# Mutating a nanobody against a bacterial nucleotidyltransferase domain protein

The target was a bacterial polymerase beta nucleotidyltransferase domain-containing protein.

Target sequence: MISDTEREAIIQCARKFGASRVYLFGSCTQKERGYHDIDIAVEGIPPHRFFKFYAEVMRQLNQPVDVIDLSEQNPLAQLVKERGIVIYG

Starting nanobody, numbered sequentially along the chain: QVQLQESGGGLVQPGGSLRLSCAASGFTIGLLRMRWYRQAPGEEREFVAFILRLRGITNYADSVKGRFTISRDNGKNTLYLQMNSLKPEDTAVYFCVARAVFEPESWGQGTQVTVSS

The predicted pose of the binder on its target:
């Protein structure tokens, strides 16, 4: 589970970079491990801003974060949209 | 579930190089969240490096930046860790870790890296 502080930081980054939607997926939606893993997917960020968005999320969360860009053709897009948890948008 | 097998560990002198491999089966490697961790005896596991799904963007622990390079070969379904300028403090068992979307995390058995004179 992500903390309220982590959730707020992700939403703040999403708003700053113009994301239309953010999904949470992976182990941070469950209590399966003691490790704090954060996996998110984003829509609506222009491709040229994606690296900056990723870098800012990593900086604020101070840990490895997996970010999937759903704004392009992405083989994982259907699955993430179907089973992920919307946290913004 | 994805299966992982590490190889390439061994004994090397300080300043030397090793290349670790992690062969994946059961899932396409480019769609996996893949990371390297390491564990020295009596210590907790330490993050080393990861490579982003699909995009190939990489990230490293500060202790290995500039010395280690993570990469993957989709044709061989294999993750790599190139380790250069090795130091005694890099001595550890190195683990490849992978996770398919919405699946449990999978760990390899580990491969020992020993850096000593």
């Amino acid at each position: 589970m992500i903390s309220d502080t982590e959730r707020e930081a992700i939403i703040q980054c999403a708003r700053k970079f113009g994301a239309s939607r953010v999904y949470l997926f992976g182990s941070c939606t469950q209590k399966e491990r003691g490790y704090h893993d954060i996996d998110i997917a984003v829509e609506g960020i222009p491709p040229h801003r994606f690296f900056k968005f990723y870098a800012e999320v990593m900086r604020q969360l101070n840990q490895p974060v997996d970010v999937i860009d759903l704004s392009e053709q992405n083989p994982l897009a259907q699955l993430v949209k179907e089973r992920g948890i919307v946290i913004y948008g | 579930q994805v299966q992982l097998q590490e190889s390439g560990g061994g004994l090397v002198q300080p300043g030397g190089s090793l290349r670790l491999s992690c062969a994946a089966s059961g899932f396409t490697i480019g769609l996996l969240r893949m990371r390297w961790y390491r564990q020295a005896p009596g210590e907790e596991r330490e993050f080393v490096a990861f490579i982003l799904r699909l995009r190939g963007i990489t990230n490293y622990a500060d202790s290995v930046k500039g010395r280690f390079t993570i990469s993957r070969d989709n044709g061989k379904n294999t993750l790599y860790l190139q380790m250069n300028s090795l130091k005694p403090e890099d001595t550890a068992v190195y683990f490849c870790v992978a996770r398919a979307v919405f699946e449990p995390e999978s760990w390899g058995q580990g491969t020992q890296v020993t850096v000593s004179s």

All structures and binding effects here were computed, so they are plausible estimates and not measurements.

1. With L52->A + N59->F + V101->L, the binder's predicted engagement with the target was enhanced, and this variant became the incumbent. In CDR2, N59 had touched only target M58, whereas the phenyl ring of F59 also reached target Y35, N62, Q63 and P64. In CDR3, L101 kept valine's contacts with target F25, L76 and L79 and added V80. The smaller A52 gave up target F50 and Y54 but stayed against D66. The extra nonpolar contact at 59 and 101 probably outweighed that loss, although no mutation was tested alone.

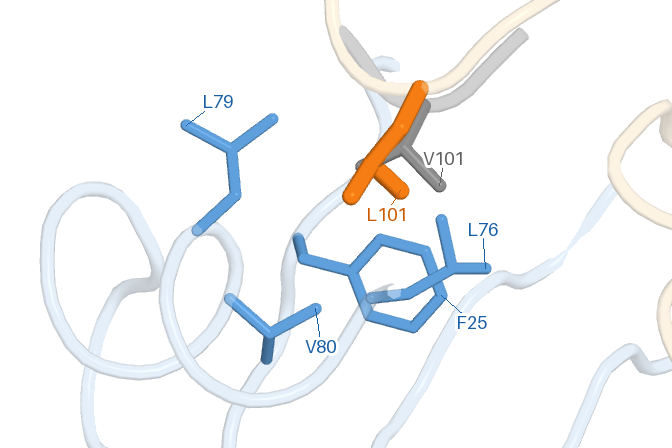
V101->L beside target F25, L76, L79 and V80, with the old side chain in gray, the new one in orange and target residues in blue. Throughout, dashed lines are the polar contacts of just the one model drawn; only those that persist from model to model count as bonds in the text.

2. When A52->E + R53->K + R99->M was introduced, the predicted complex was far weaker, and the binder could not be placed reliably. In the incumbent, CDR2's R53 formed salt bridges with target D39 and D66, and CDR3's R99 hydrogen-bonded to target S27. Glutamate at 52 would put a negative charge beside D66, while lysine cannot reproduce arginine's broad hydrogen-bonding group. Either could have upset this acidic part of the site.

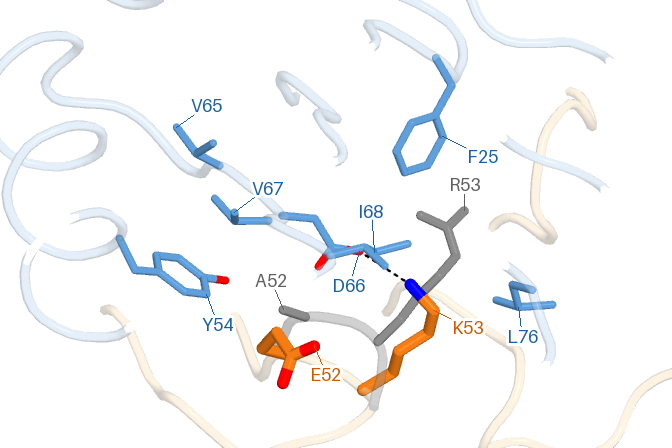
R53->K and A52->E with target residues including Y54, D66 and I68.

3. L31->Y + F59->L + L101->P greatly weakened predicted binding and left no trustworthy model of the complex. L31 in CDR1 had rested against target P75 and L76, next to the hydrophobic patch occupied by L101. Tyrosine may have been too bulky there, proline would shorten the reach of 101 and constrain its loop, and leucine lacks the flat face of F59.

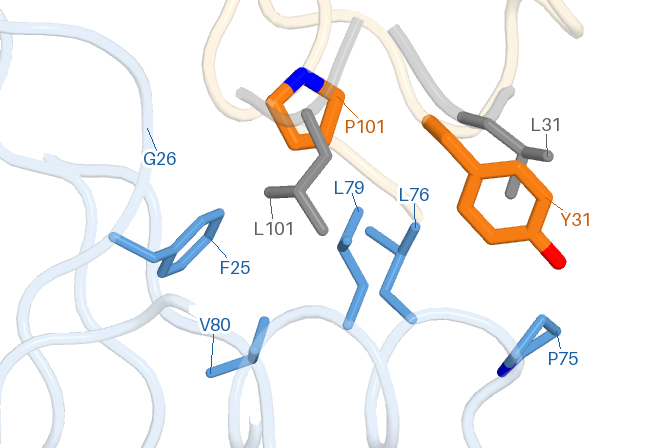
L101->P and L31->Y near target F25, P75, L76, L79 and V80.

4. Introducing F50->M + A52->R + F102->E gave a steep decline in predicted binding, with no dependable pose. The binder's F50 in CDR2 had lain along target P64, V65 and D66, and F102 in CDR3 against target F25, L79, V80 and R83. Despite the nearby R83, glutamate would be a poor match for that largely nonpolar surface. Arginine at 52 might have paired with target D66, but possibly lacked room.

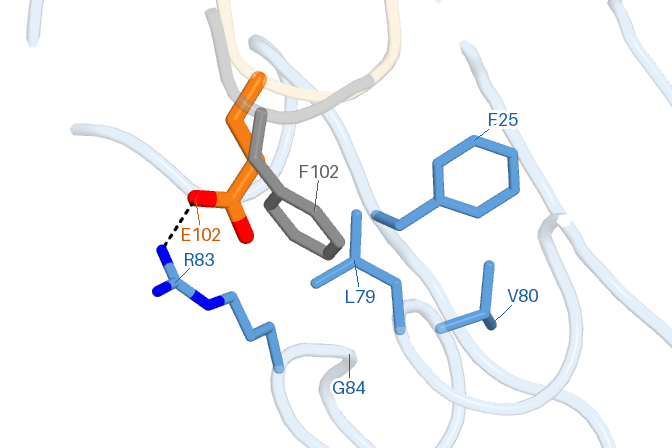
F102->E beside target F25, L79, V80, R83 and G84.

5. Once the binder took on R55->G + F59->N + R99->Q, its expected engagement was impaired. R55 in CDR2 had leaned on target F50 and F51 and formed a salt bridge with E72, whereas glycine made no lasting contact. N59 retained only target P64 from the broad footprint of phenylalanine. Q99 lost the hydrogen bond to target S27 and merely grazed D37. All three positions gave up contact, so the cost may have been shared.

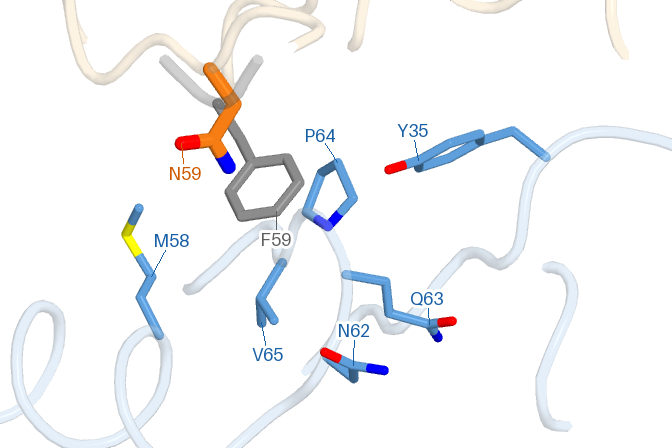
F59->N with target Y35, M58 and the stretch from N62 to V65.

6. When R33->I + T58->N + F102->N was introduced, the modelled complex was much weaker and its geometry uncertain. The binder's R33 in CDR1 had formed salt bridges with target D37 and D39, which isoleucine cannot do. Asparagine at 102 offered a small polar group to a hydrophobic patch. T58 in CDR2 had only brushed target M58, making its replacement the least likely cause.

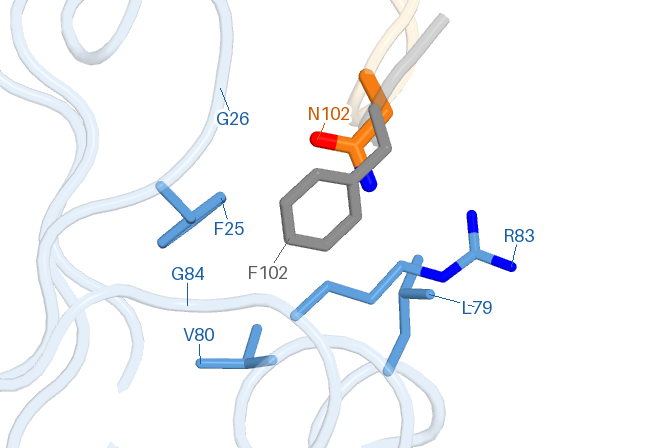
F102->N with target residues including F25, L79, V80 and R83.

7. R53->K + R55->M + F102->M sharply reduced predicted binding, and no convincing pose emerged. These substitutions look mild, since lysine keeps the charge and methionine keeps the nonpolar character of 102. However, R53's interactions with target D39 and D66 may depend on arginine's shape, and the fit of F102 on a rigid ring. M55 also could not keep the salt bridge to target E72.

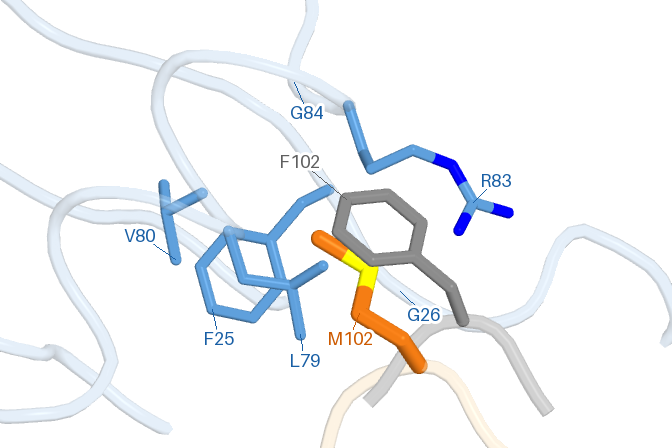
F102->M among target F25, G26, L79, V80, R83 and G84.

8. Introducing R35->Y + L54->Y + F102->H brought a large drop in expected binding, with the binder's position unresolved. The binder's R35 in CDR1 had paired with target D37, and L54 in CDR2 had nestled against target I68, N74 and L76. The tyrosines removed a charge at the first position and added bulk at the second. Histidine kept a ring at 102, but a smaller, more polar one that probably suited target F25, L79 and V80 less well.

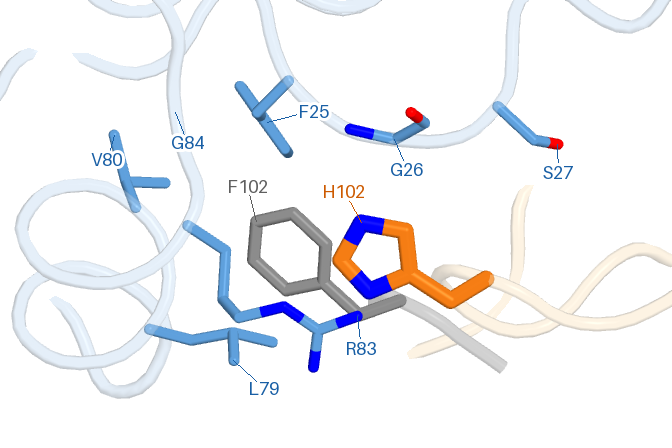
F102->H with target residues including F25, L79, V80 and R83.

9. With R55->T + I57->F + E105->N, predicted engagement was enhanced, and this variant replaced the incumbent. E105 in CDR3 had sat near the like-charged target D37, while neutral N105 made no persistent contact, plausibly relieving a repulsion. T55 traded arginine's contacts, including the salt bridge to target E72, for one with target Y54. F57 in CDR2 met the same target residues as isoleucine had: F51, Y54 and M58. The binder's R33 also gained a hydrogen bond to the backbone of target I38.

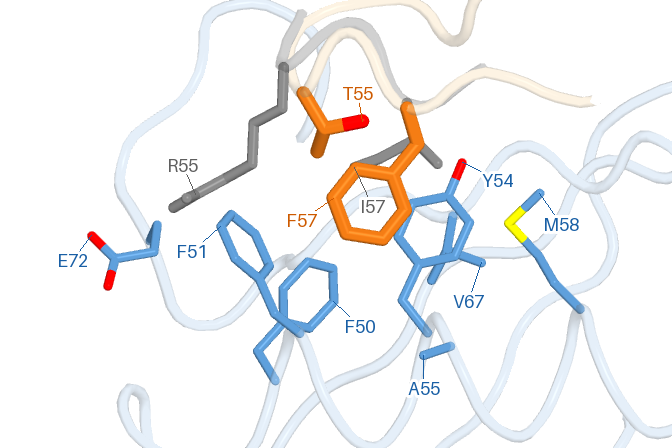
I57->F and R55->T with target residues including F50, F51, Y54, M58 and E72.

10. When R33->L + R53->W + F59->N was introduced, the complex was predicted to be far weaker and could not be modelled with confidence. The two binder arginines had together engaged target D37, D39 and D66, and R33 had also hydrogen-bonded to the backbone of target I38 and P64. Hydrophobic replacements would leave these polar groups with fewer partners, on top of the loss of the ring at 59.

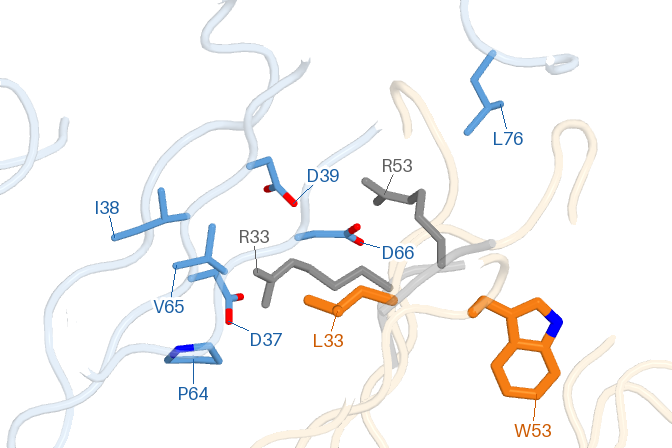
R33->L and R53->W near target D37, D39 and D66, with the variant laid onto the earlier design's pose.

11. R53->H + R99->H + F102->S severely weakened predicted binding, leaving no reliable arrangement of the two proteins. In this incumbent, R53 and R99 both formed salt bridges with target D39, and R53 with D66 too. Histidine is shorter and mostly neutral, so it was unlikely to preserve them. Serine could cover little of the surface that F102 had occupied.

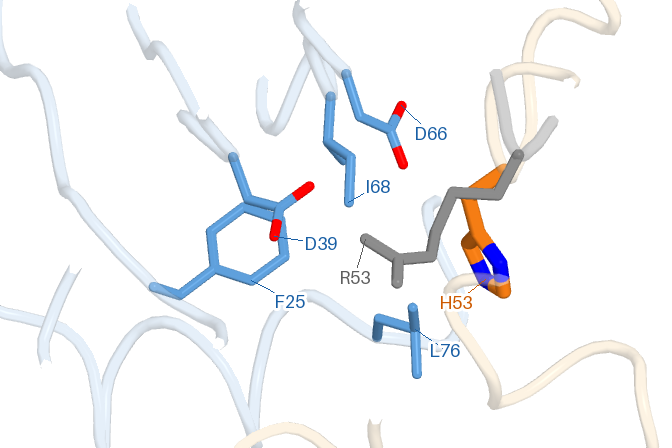
R53->H beside target F25, D39, D66, I68 and L76.

12. Introducing R33->K + F59->N + L101->V produced a large decline in predicted binding. K33 kept the salt bridges to target D37 and D39, though it lost arginine's hydrogen bonds to the target backbone. The other two mutations restored starting residues: N59 touched only target P64, and V101 no longer reached target V80. With the charge pairing intact, the reduced nonpolar contact was a plausible cause.

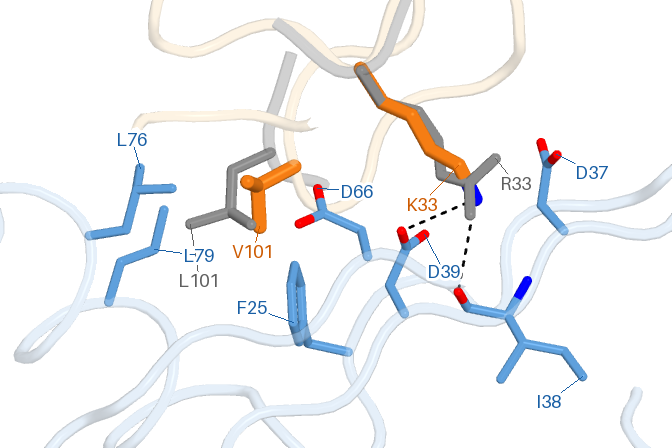
R33->K and L101->V with target residues including D37, D39, F25, L76 and L79.

13. When the binder took on L31->M + L101->N + F102->I, its expected engagement was badly impaired, and no credible pose was found. L31 had touched target P75, while L101 and F102 had jointly covered target F25, L76, L79, V80 and R83. A polar amide at 101 and a smaller, branched side chain at 102 probably undermined both halves of this hydrophobic anchor.

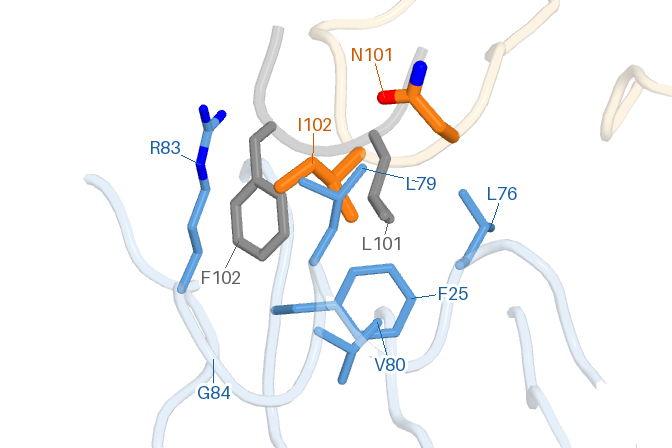
F102->I and L101->N against target F25, L76, L79, V80, R83 and G84.

14. When R33->K + F57->I + R99->E was introduced, the predicted complex was tighter, and this variant became the incumbent. K33 held the salt bridges to target D37 and D39 and lay against D66, while I57 kept the contacts with target F51, Y54 and M58. Binder A52, L54 and T55 gained contacts with target D66, L76 and F51, respectively. Yet E99 exchanged a salt bridge for an unfavorable position near target D37 and D39, so the contacts did not readily explain the gain. Lysine's acceptance here suggested that variant 12 had suffered mainly from its changes at 59 and 101.

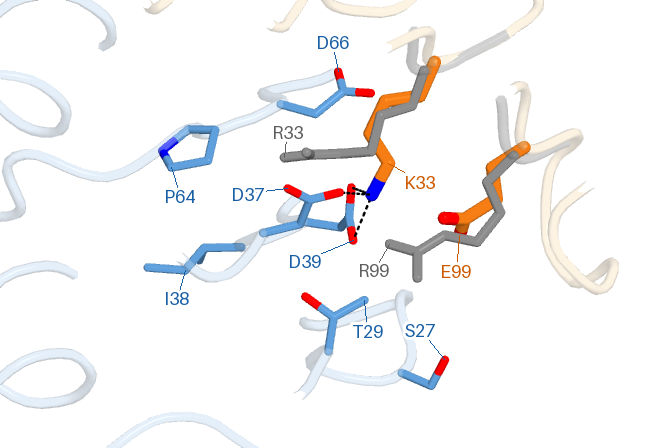
R33->K and R99->E with target residues including S27, D37, D39 and D66.

15. T55->I + L101->P + F102->G greatly weakened modelled binding. P101 retained only target L76, and G102 made just glancing contact with target L79 and R83, so neither engaged F25 or V80. I55 stayed against target Y54 while swapping F51 for F50. That shift looked minor beside the stripping of the CDR3 anchor, which was the likelier cause.

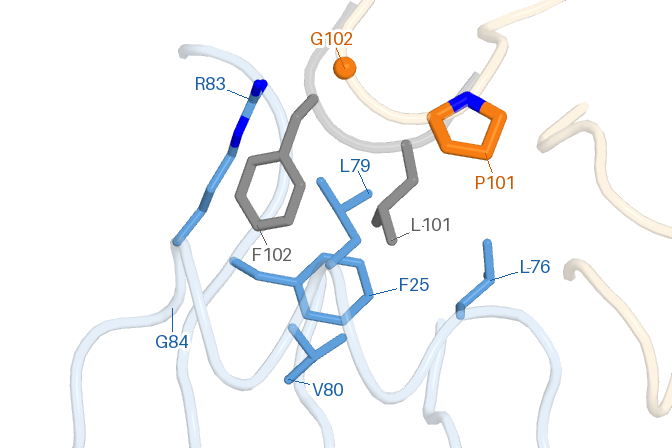
F102->G and L101->P near target F25, L76, L79, V80, R83 and G84.

16. Introducing A52->M + F59->N + L101->V led to a steep fall in predicted binding, and the pose became uncertain. As in variant 12, this removed the ring that lay against target Y35 and N62 to P64, along with the leucine that reached target V80. Methionine may have added crowding beside target D66, although the starting design had accommodated leucine at 52.

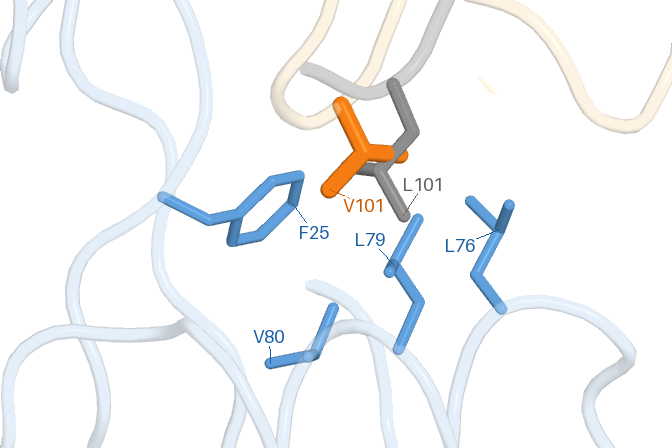
L101->V beside target F25, L76, L79 and V80.

17. With R35->Q + R53->T + L54->V, predicted engagement was strongly impaired. Q35 hydrogen-bonded to target D37 and T53 to target D66, but the salt bridges at both positions were gone, including R53's link to target D39. The shorter V54 only skimmed target N74 and L76. Neutral hydrogen bonds seemed a poor substitute for charge pairs on this acidic surface, and a new backbone hydrogen bond between L101 and target G26 did not compensate.

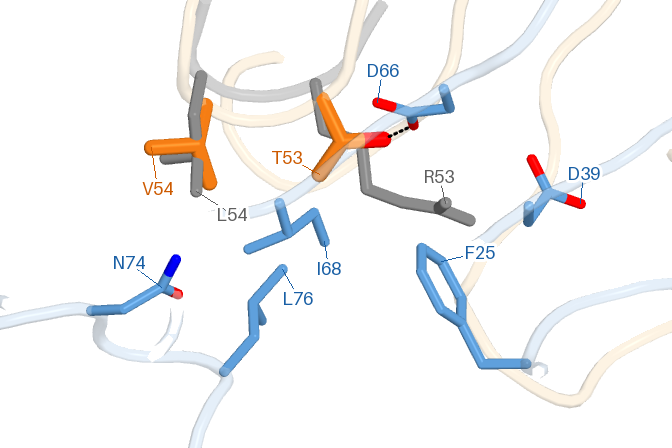
R53->T and L54->V with target F25, D39, D66, I68, N74 and L76.

18. When R35->Y + F50->I + I57->V was introduced, the predicted complex was weaker. The binder's new Y35 reduced the salt bridge with target D37 to a hydrogen bond. I50 kept target P64 but lost D37, V65 and D66, and V57 no longer reached target F51. Smaller side chains probably left both CDR2 surfaces less well filled.

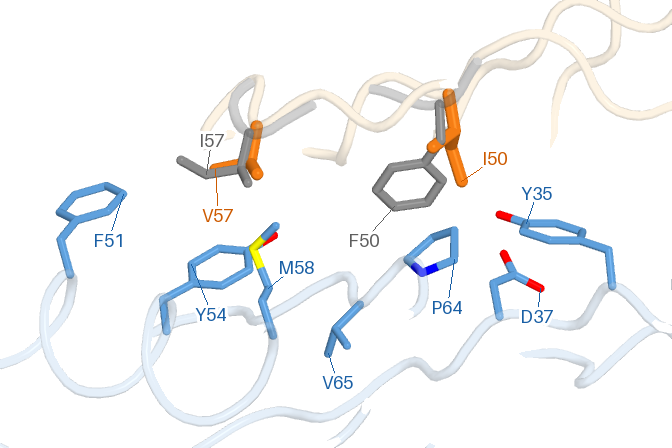
F50->I and I57->V with target residues including D37, F51, Y54, M58, P64 and V65.

Variant 14 was the best design overall and was predicted to bind far better than the starting nanobody, with a confidently modelled interface. It carried R33->K + L52->A + R55->T + N59->F + R99->E + V101->L + E105->N, position 57 having returned to isoleucine.

Final sequence: QVQLQESGGGLVQPGGSLRLSCAASGFTIGLLKMRWYRQAPGEEREFVAFIARLTGITFYADSVKGRFTISRDNGKNTLYLQMNSLKPEDTAVYFCVAEALFEPNSWGQGTQVTVSS

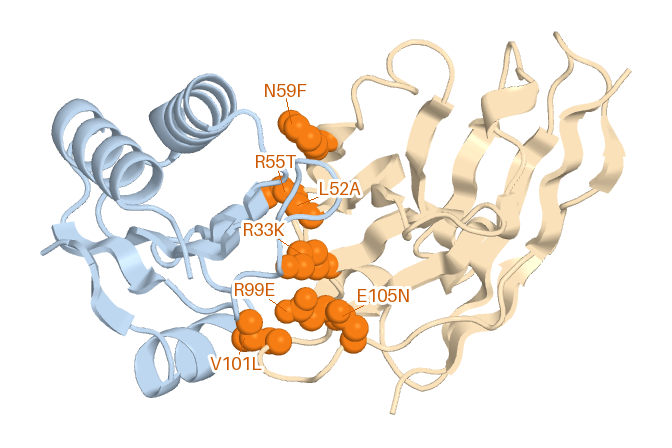
The final complex, with the target in pale blue, the binder in pale orange and the side chains that differ from the start as orange spheres.

Because mutations always came in groups, the preferences of single positions remain inferences. The predictions favored positive charge facing target D37, D39 and D66, supplied by lysine or arginine at binder position 33 and arginine at 35 and 53. Every variant that replaced R35 or R53 fared worse, even with lysine at 53. Position 99 did not need a positive charge, and neutral asparagine at 105 avoided a like-charge contact with target D37.

Around these charges, the predictions favored well-fitted hydrophobic side chains. Binder L101 and F102 covered the patch around target F25, L79 and V80, with L31 and L54 adjoining at target L76. Binder F50 and F59 flanked target P64, and isoleucine or phenylalanine at 57 met target F51, Y54 and M58. Small residues served at 52 (alanine) and 55 (threonine). The changes the predictions argued against were removing the charges at 33, 35 or 53, losing the rings at 50, 59 or 102, and making 101 shorter or polar.